Researcher: The target is subunit IIA of a PTS lactose/cellobiose transporter from Anaerococcus, and the binder is a 66-residue minibinder.

Target sequence: MNNLEEICMQLITFAGSAKSSYIEAMTQARYGELDRARDLISKGKDAYSKCHEIHQQMFTENFNLDESMKTILLVHAEDQMMASETICILAEEIIKSYERIINLENKGES

Starting binder: MKTKEVDIYLEKVNGEAPPPEEINKRVLKALRKARREAKPGEELIIIKVHYPNGTVNTYYVPIKKQ

Structure prediction before any mutation:
């Protein structure tokens, strides 16, 4: 059913949704909403796992990559997947950092 | 190169952006519409999806489907 163009657009959409969730998670953590931040990481990972699943299927199917515009769309899709994965790693470190900051603030209260 | 630009602004659904499956359907619908409305000389469609948190996800898609 899906052609290569539609598959690449799906990859970009799911990677973009994951990235948006990871960015929102860092914002929520900055405001002290750690449980919400963790939920958003989980939702981002769910979107990314579907993206990764679709991406792996491309290597088991015989797609024609002869055209430069198809190549550009595929490269953009892979760029977005890599960016989403990187942002997830950073988002998790940021959440850990805010958890420590919040704990220090709570201990500093008298 | 002449471009056709399309902006999609997502609204929150139950406090969150819509699920990616719904977003993808909207993007494909917008792509089909942009292709039908393309003017002579337009070669590239740029679709920008604006998430409620200000994140922008961008697609670069040729006017010709091949």
């Amino acid at each position: 059913m899906n052609n290569l163009e539609e598959i690449c657009m799906q990859l970009i959409t799911f990677a973009g949704s994951a990235k948006s969730s990871y960015i929102e998670a860092m914002t929520q953590a900055r405001y002290g909403e750690l449980d919400r931040a963790r939920d958003l990481i989980s939702k981002g990972k769910d979107a990314y796992s579907k993206c990764h699943e679709i991406h792996q299927q491309m290597f088991t199917e015989n797609f024609n990559l002869d055209e430069s515009m198809k190549t550009i769309l595929l490269v953009h899709a892979e760029d977005q997947m890599m960016a989403s994965e990187t942002i997830c790693i950073l988002a998790e470190e940021i959440i850990k950092s805010y958890e420590r900051i919040i704990n220090l603030e709570n201990k500093g209260e008298s | 190169m002449k471009t056709k630009e399309v902006d999609i602004y997502l609204e929150k659904v139950n406090g969150e952006a819509p699920p990616p499956e719904e977003i993808n359907k909207r993007v494909l619908k917008a792509l089909r519409k942009a292709r039908r409305e393309a003017k002579p000389g337009e070669e590239l469609i740029i679709i920008k999806v604006h998430y409620p948190n200000g994140t922008v996800n961008t697609y670069y898609v040729p006017i010709k489907k091949q």

Where do they meet?

Modeller: On a largely helical surface that includes target M9, I12, T13, S17, S20 and H76. The binder covers it mainly with its first helix, its second and third strands, and nearby loops. All structures and binding effects here are computed estimates, untested by experiment.

Researcher: Is the binder's L31A mutant predicted to bind more strongly?

Modeller: Yes, it appears stronger and becomes the working design. In the first helix, L31 rests against target M9, whereas alanine only grazes M9 and M1. Binder R32 also gains a salt bridge to target E6, so the smaller side chain may let the helix settle more favorably.

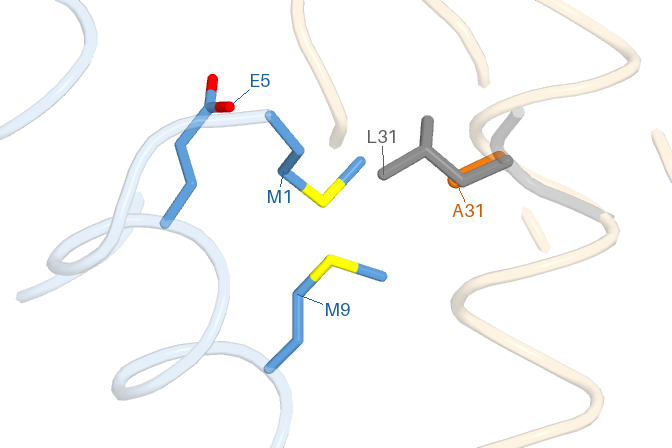
L31A beside target M1, E5 and M9, with the old side chain gray, the new one orange and target residues blue. Only one of the repeated predictions is pictured each time, with dashes for its possible hydrogen bonds; some don't hold up in repeat predictions, and the text doesn't count them.

Researcher: Should I expect T55L with N57L to leave binding intact, or change it?

Modeller: Expect a change for the worse. On the third strand, leucine 55 extends threonine's contact with target S20 to K19 and I23. Leucine 57 meets target G16 but cannot keep asparagine's hydrogen bond to the target I12 backbone. Binder Y51 also loses its bonds to target S17. Added nonpolar contact may not repay these losses, though neither mutation is isolated.

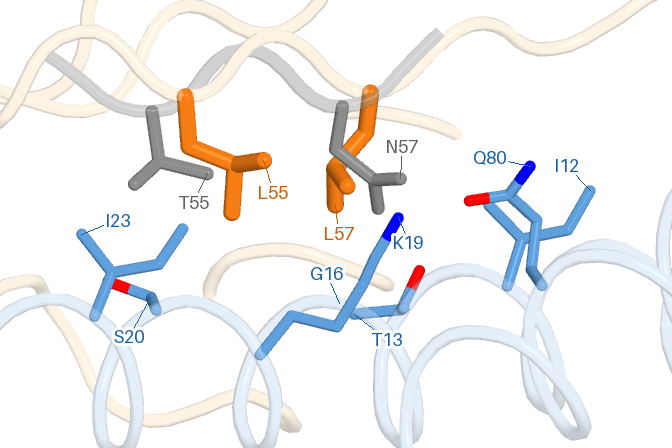
T55L and N57L with target I12, T13, G16, K19, S20, I23 and Q80.

Researcher: True or false: with Y59L, the binder no longer binds as well as the working design.

Modeller: True, predicted binding is weaker. This third-strand tyrosine lies against target M9, I12 and T13 and hydrogen-bonds to T13. Leucine keeps only M9 and I12, while binder N24 and Y51 also lose hydrogen bonding. The ring's reach and its hydroxyl probably both help.

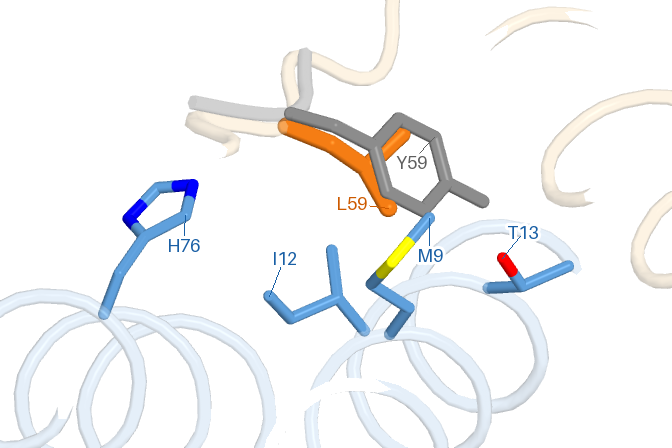
Y59L with target M9, I12, T13 and H76.

Researcher: Classify the effect of N24A with Y59K on binding as increased, decreased or unchanged.

Modeller: Greatly decreased, by prediction. Helix residue N24 touches target Q10 and T13 and, like binder Y59, hydrogen-bonds to T13. The mutant has no reliably modelled placement, so its contacts are unknown. Removing both T13 partners while bringing a charge near nonpolar target M9 and I12 is a plausible cause.

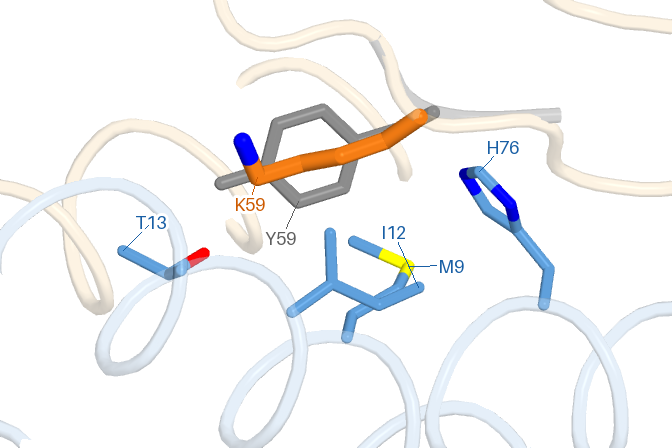
Y59K with target M9, I12, T13 and H76.

Researcher: Is N53V predicted to strengthen binding?

Modeller: No, it appears far weaker. This loop asparagine hydrogen-bonds to both the backbone and side chain of target S20. Valine touches target S20, I23 and E24, but its side chain cannot make those bonds. Binder T55 also leaves target S20, and binder N57 loses its bond to target I12, suggesting that the loop helps position the adjoining strand.

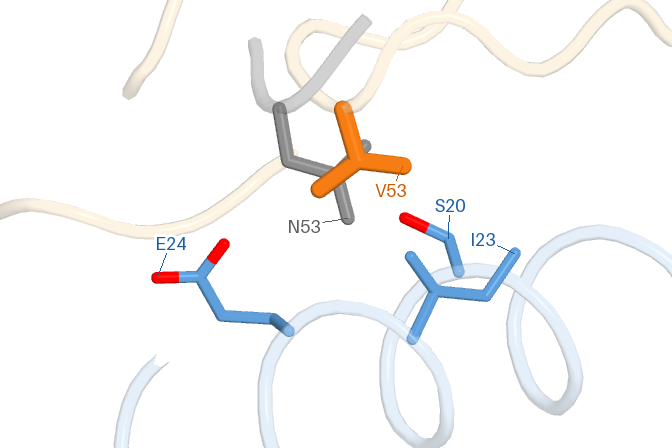
N53V with target S20, I23 and E24.

Researcher: Would R35S leave binding intact, or change it?

Modeller: The prediction is a change for the worse. From the first helix, arginine forms a salt bridge with target E5. Serine, short and uncharged, makes no lasting target contact. Losing the charge pair probably outweighs a new contact between binder V27 and target M9.

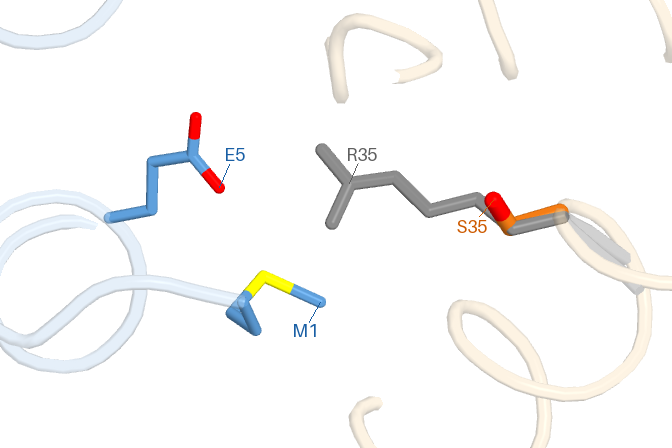
R35S with target M1 and E5.

Researcher: True or false: the N57D mutant binds less well than the working design.

Modeller: True, as modelled. Aspartate touches target G16 and gains a salt bridge to target K19, but lacks the amide hydrogen that asparagine donates to the target I12 backbone. Binder Y51 also loses a bond to target S17, and binder T55 leaves target S20. The donor seems more valuable here than the charge.

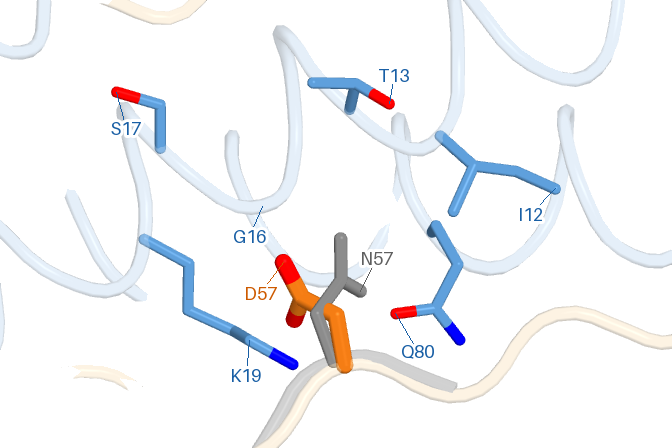
N57D with target I12, T13, G16, S17, K19 and Q80.

Researcher: With N24L and V27A, is binding increased, decreased or unchanged?

Modeller: Predicted binding is increased, and both helix mutations join L31A in the working design. Leucine 24 gives up the hydrogen bond to target T13 but still touches Q10 and T13 and now reaches M9, a good nonpolar partner. Binder position 27 only brushes target M9 before and after. Elsewhere, binder T55 gains a hydrogen bond to target S20, while binder R32 loses its salt bridge. This pair alone cannot show which mutation helps.

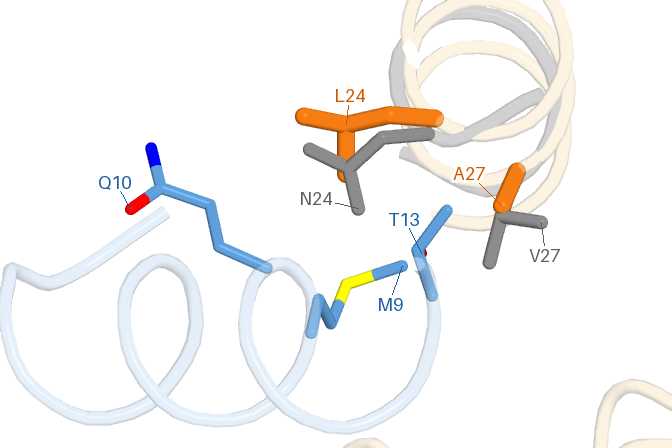
N24L and V27A with target M9, Q10 and T13.

Researcher: Is a mutant with A17V and Y59V predicted to bind more strongly?

Modeller: No, it appears much weaker. Loop residue A17 only skims target K43, and valine there finds no stable partner. Valine 59 retains target M9 but loses I12, T13 and the hydrogen bond. Given Y59L, the missing tyrosine is the likelier cause, although A17V may contribute.

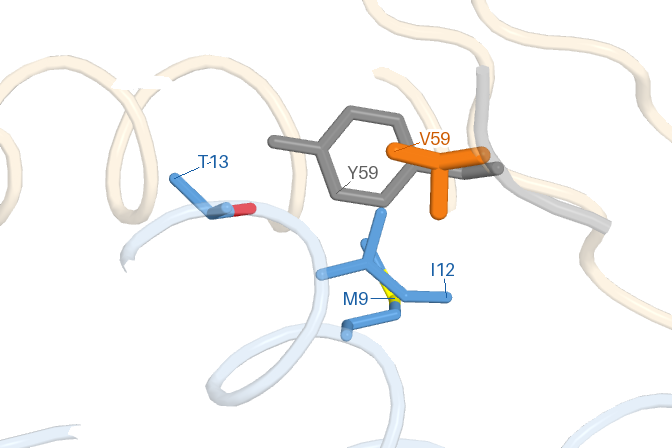
Y59V with target M9, I12 and T13.

Researcher: Should I expect Y60K to preserve binding, or change it?

Modeller: Expect a change for the better, so the working design takes on Y60K. Both tyrosine and lysine lie against target H76, and that contact alone does not explain the gain. Along the same strand, binder N57 picks up target G16 and binder V61 picks up target M9, while binder T55 trades its hydrogen bond to target S20 for simple contact. The strand may sit better overall.

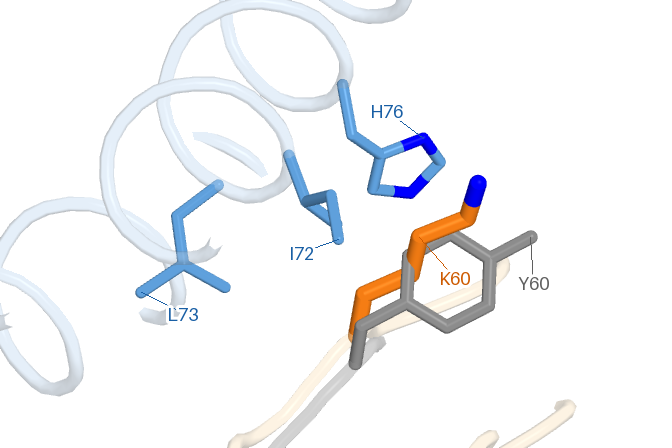
Y60K with target I72, L73 and H76.

Researcher: True or false: with the reversion L24N, binding falls below that of the working design.

Modeller: True, it is predicted to fall. Asparagine recovers its hydrogen bond to target T13 but loses leucine's contact with target M9. Because binder A27 stays, this isolates position 24 and suggests that nonpolar contact is worth more there than the hydrogen bond.

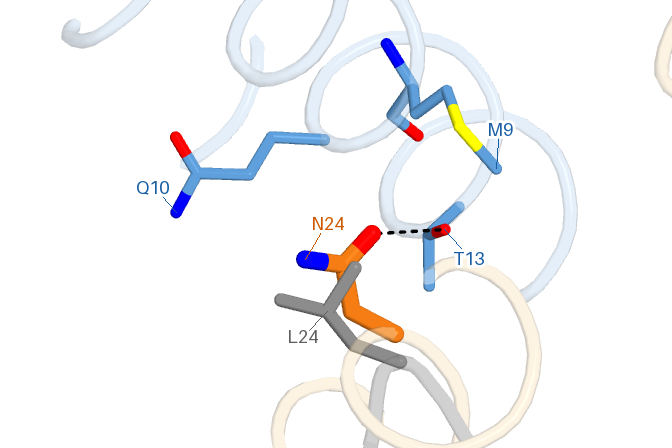
L24N with target M9, Q10 and T13.

Researcher: How would you classify binding with N57Y: increased, decreased or unchanged?

Modeller: Decreased, in the prediction. Tyrosine spreads over target I12, T13 and G16, but the bond to the I12 backbone disappears, and binder Y51 loses part of its hold on target S17. As with aspartate, new contacts apparently fail to replace a well-placed amide.

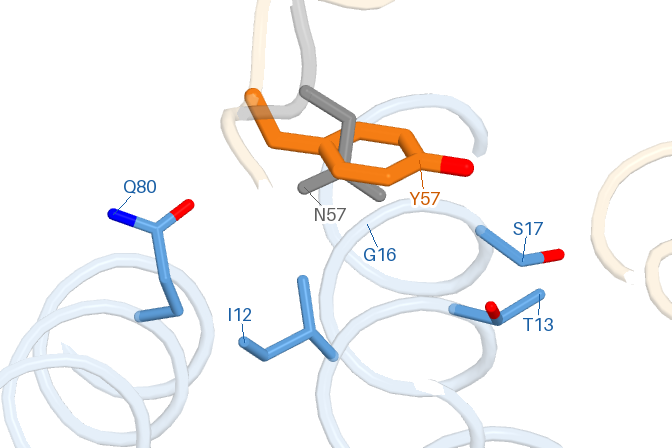
N57Y with target I12, T13, G16, S17 and Q80.

Researcher: Are A31V and Y59L together predicted to strengthen binding?

Modeller: No, binding appears far weaker, and the binder shifts position. Residue 31 goes from grazing target M9 to grazing T86, and residue 59 leaves target M9, I12 and T13 for E93 and I94. Binder K60 also loses target H76. Y59L alone is unfavorable in an earlier design, but its share of this larger drop is unclear.

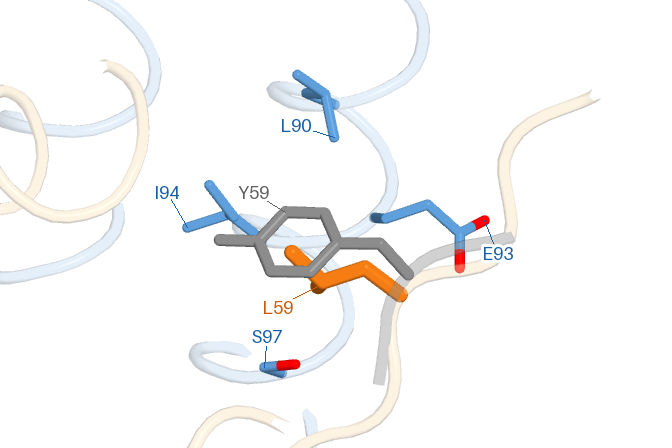
Y59L with target L90, E93, I94 and S97, the old binder laid onto the new pose.

Researcher: Would N57L with K60T leave binding intact, or change it?

Modeller: Computed binding changes greatly for the worse. Leucine 57 keeps target G16 but loses the bond to the I12 backbone. Threonine 60, shorter than the lysine resting on target H76, only brushes H76 and L73. Binder V61 also leaves target M9. Both mutations may loosen the strand, and their effects cannot be separated.

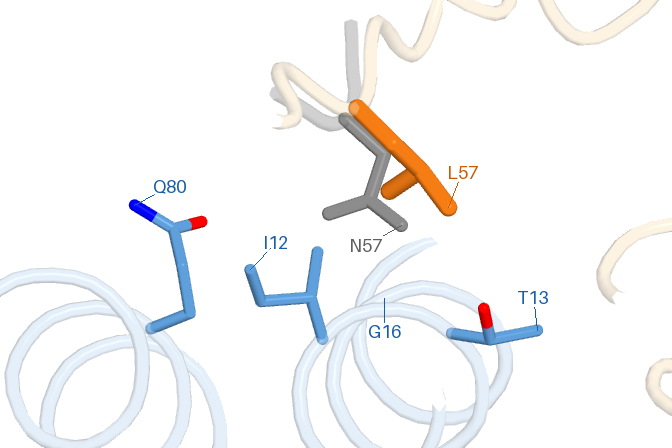
N57L with target I12, T13, G16 and Q80.

Researcher: True or false: the P20T mutant no longer matches the working design in binding.

Modeller: True, it is predicted to bind less well. In the first helix, proline sits against target F14 and S17. Threonine keeps both, adds target T13 and hydrogen-bonds to S17, so the contacts do not explain the decline. Proline's rigidity may help shape this end of the helix.

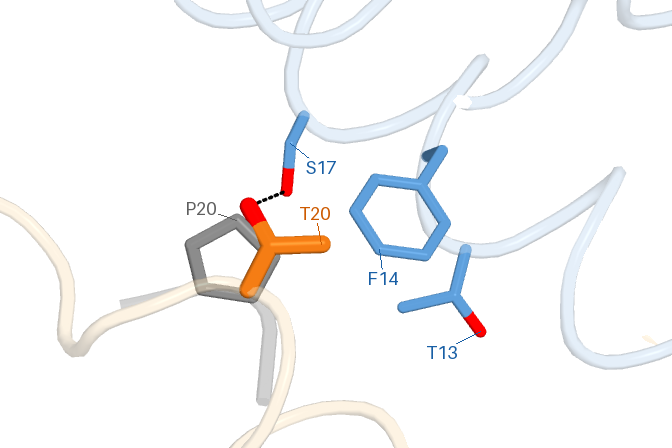
P20T with target T13, F14 and S17.

Researcher: Classify the effect of P62W on binding.

Modeller: Predicted binding is decreased. This third-strand proline nestles against target E5, M69 and L73. Tryptophan keeps M69 and L73 and hydrogen-bonds to the M69 backbone, but loses E5, while binder N57 leaves target G16. A bulky side chain on a freer backbone may disturb the strand's fit.

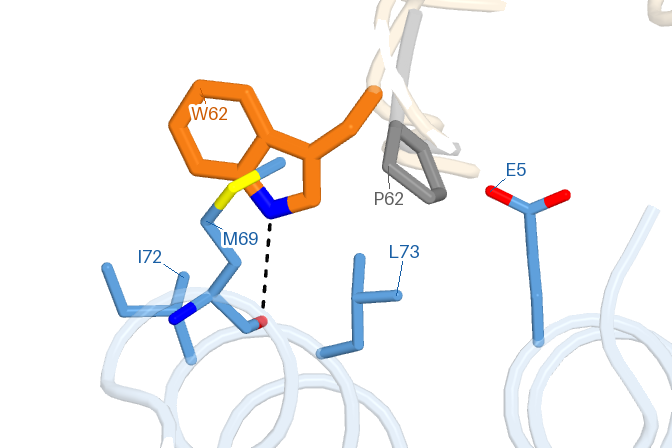
P62W with target E5, M69, I72 and L73.

Researcher: Is the E21Q mutant predicted to bind more strongly?

Modeller: No, it appears comparable, and the working design keeps E21. Glutamate and glutamine both make only glancing contact with target F14 from the first helix, so the charge seems to matter little in this design.

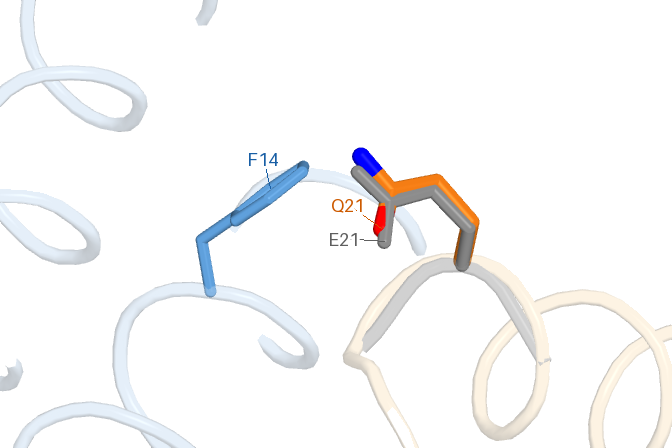
E21Q with target F14.

Researcher: Which design comes out best overall?

Modeller: The one carrying N24L, V27A, L31A and Y60K. It is predicted to bind far better than the starting binder, with a confidently modelled interface.

Final sequence: MKTKEVDIYLEKVNGEAPPPEEILKRALKAARKARREAKPGEELIIIKVHYPNGTVNTYKVPIKKQ

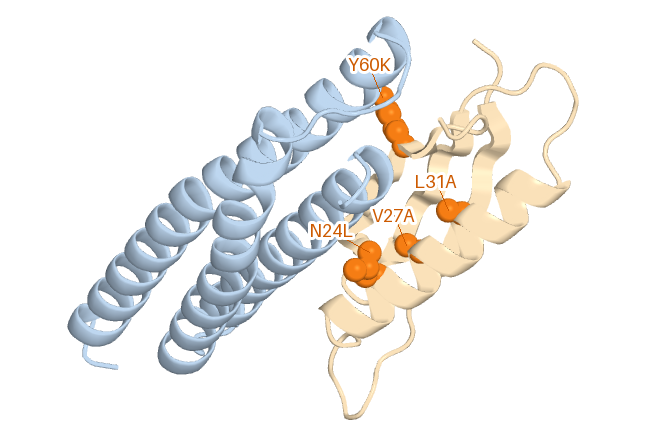
The whole final complex, with the target pale blue, the binder pale orange and side chains that differ from the start as orange spheres.

Researcher: What does this target want from a binder?

Modeller: The predictions favor nonpolar contact around target M9, flanked by precisely placed hydrogen bonds. That means leucine at binder position 24, and tyrosine at 59 to cover target M9, I12 and T13 while bonding to T13. They favor asparagine at binder position 53 for target S20 and at 57 for the target I12 backbone, plus arginine at 35 for target E5. Binder Y51 bonds to target S17, and binder E16 pairs with target R36 and K43, though neither binder residue is varied.

Around that core, the predictions prefer a binder with small alanine at 31, lysine at 60 beside target H76, and proline at 20 and 62. They disfavor shrinking Y59, removing the charge of R35, or trading the amides of N53 and N57 for nonpolar bulk or, at 57, an acid, even when the replacement touches more of the target.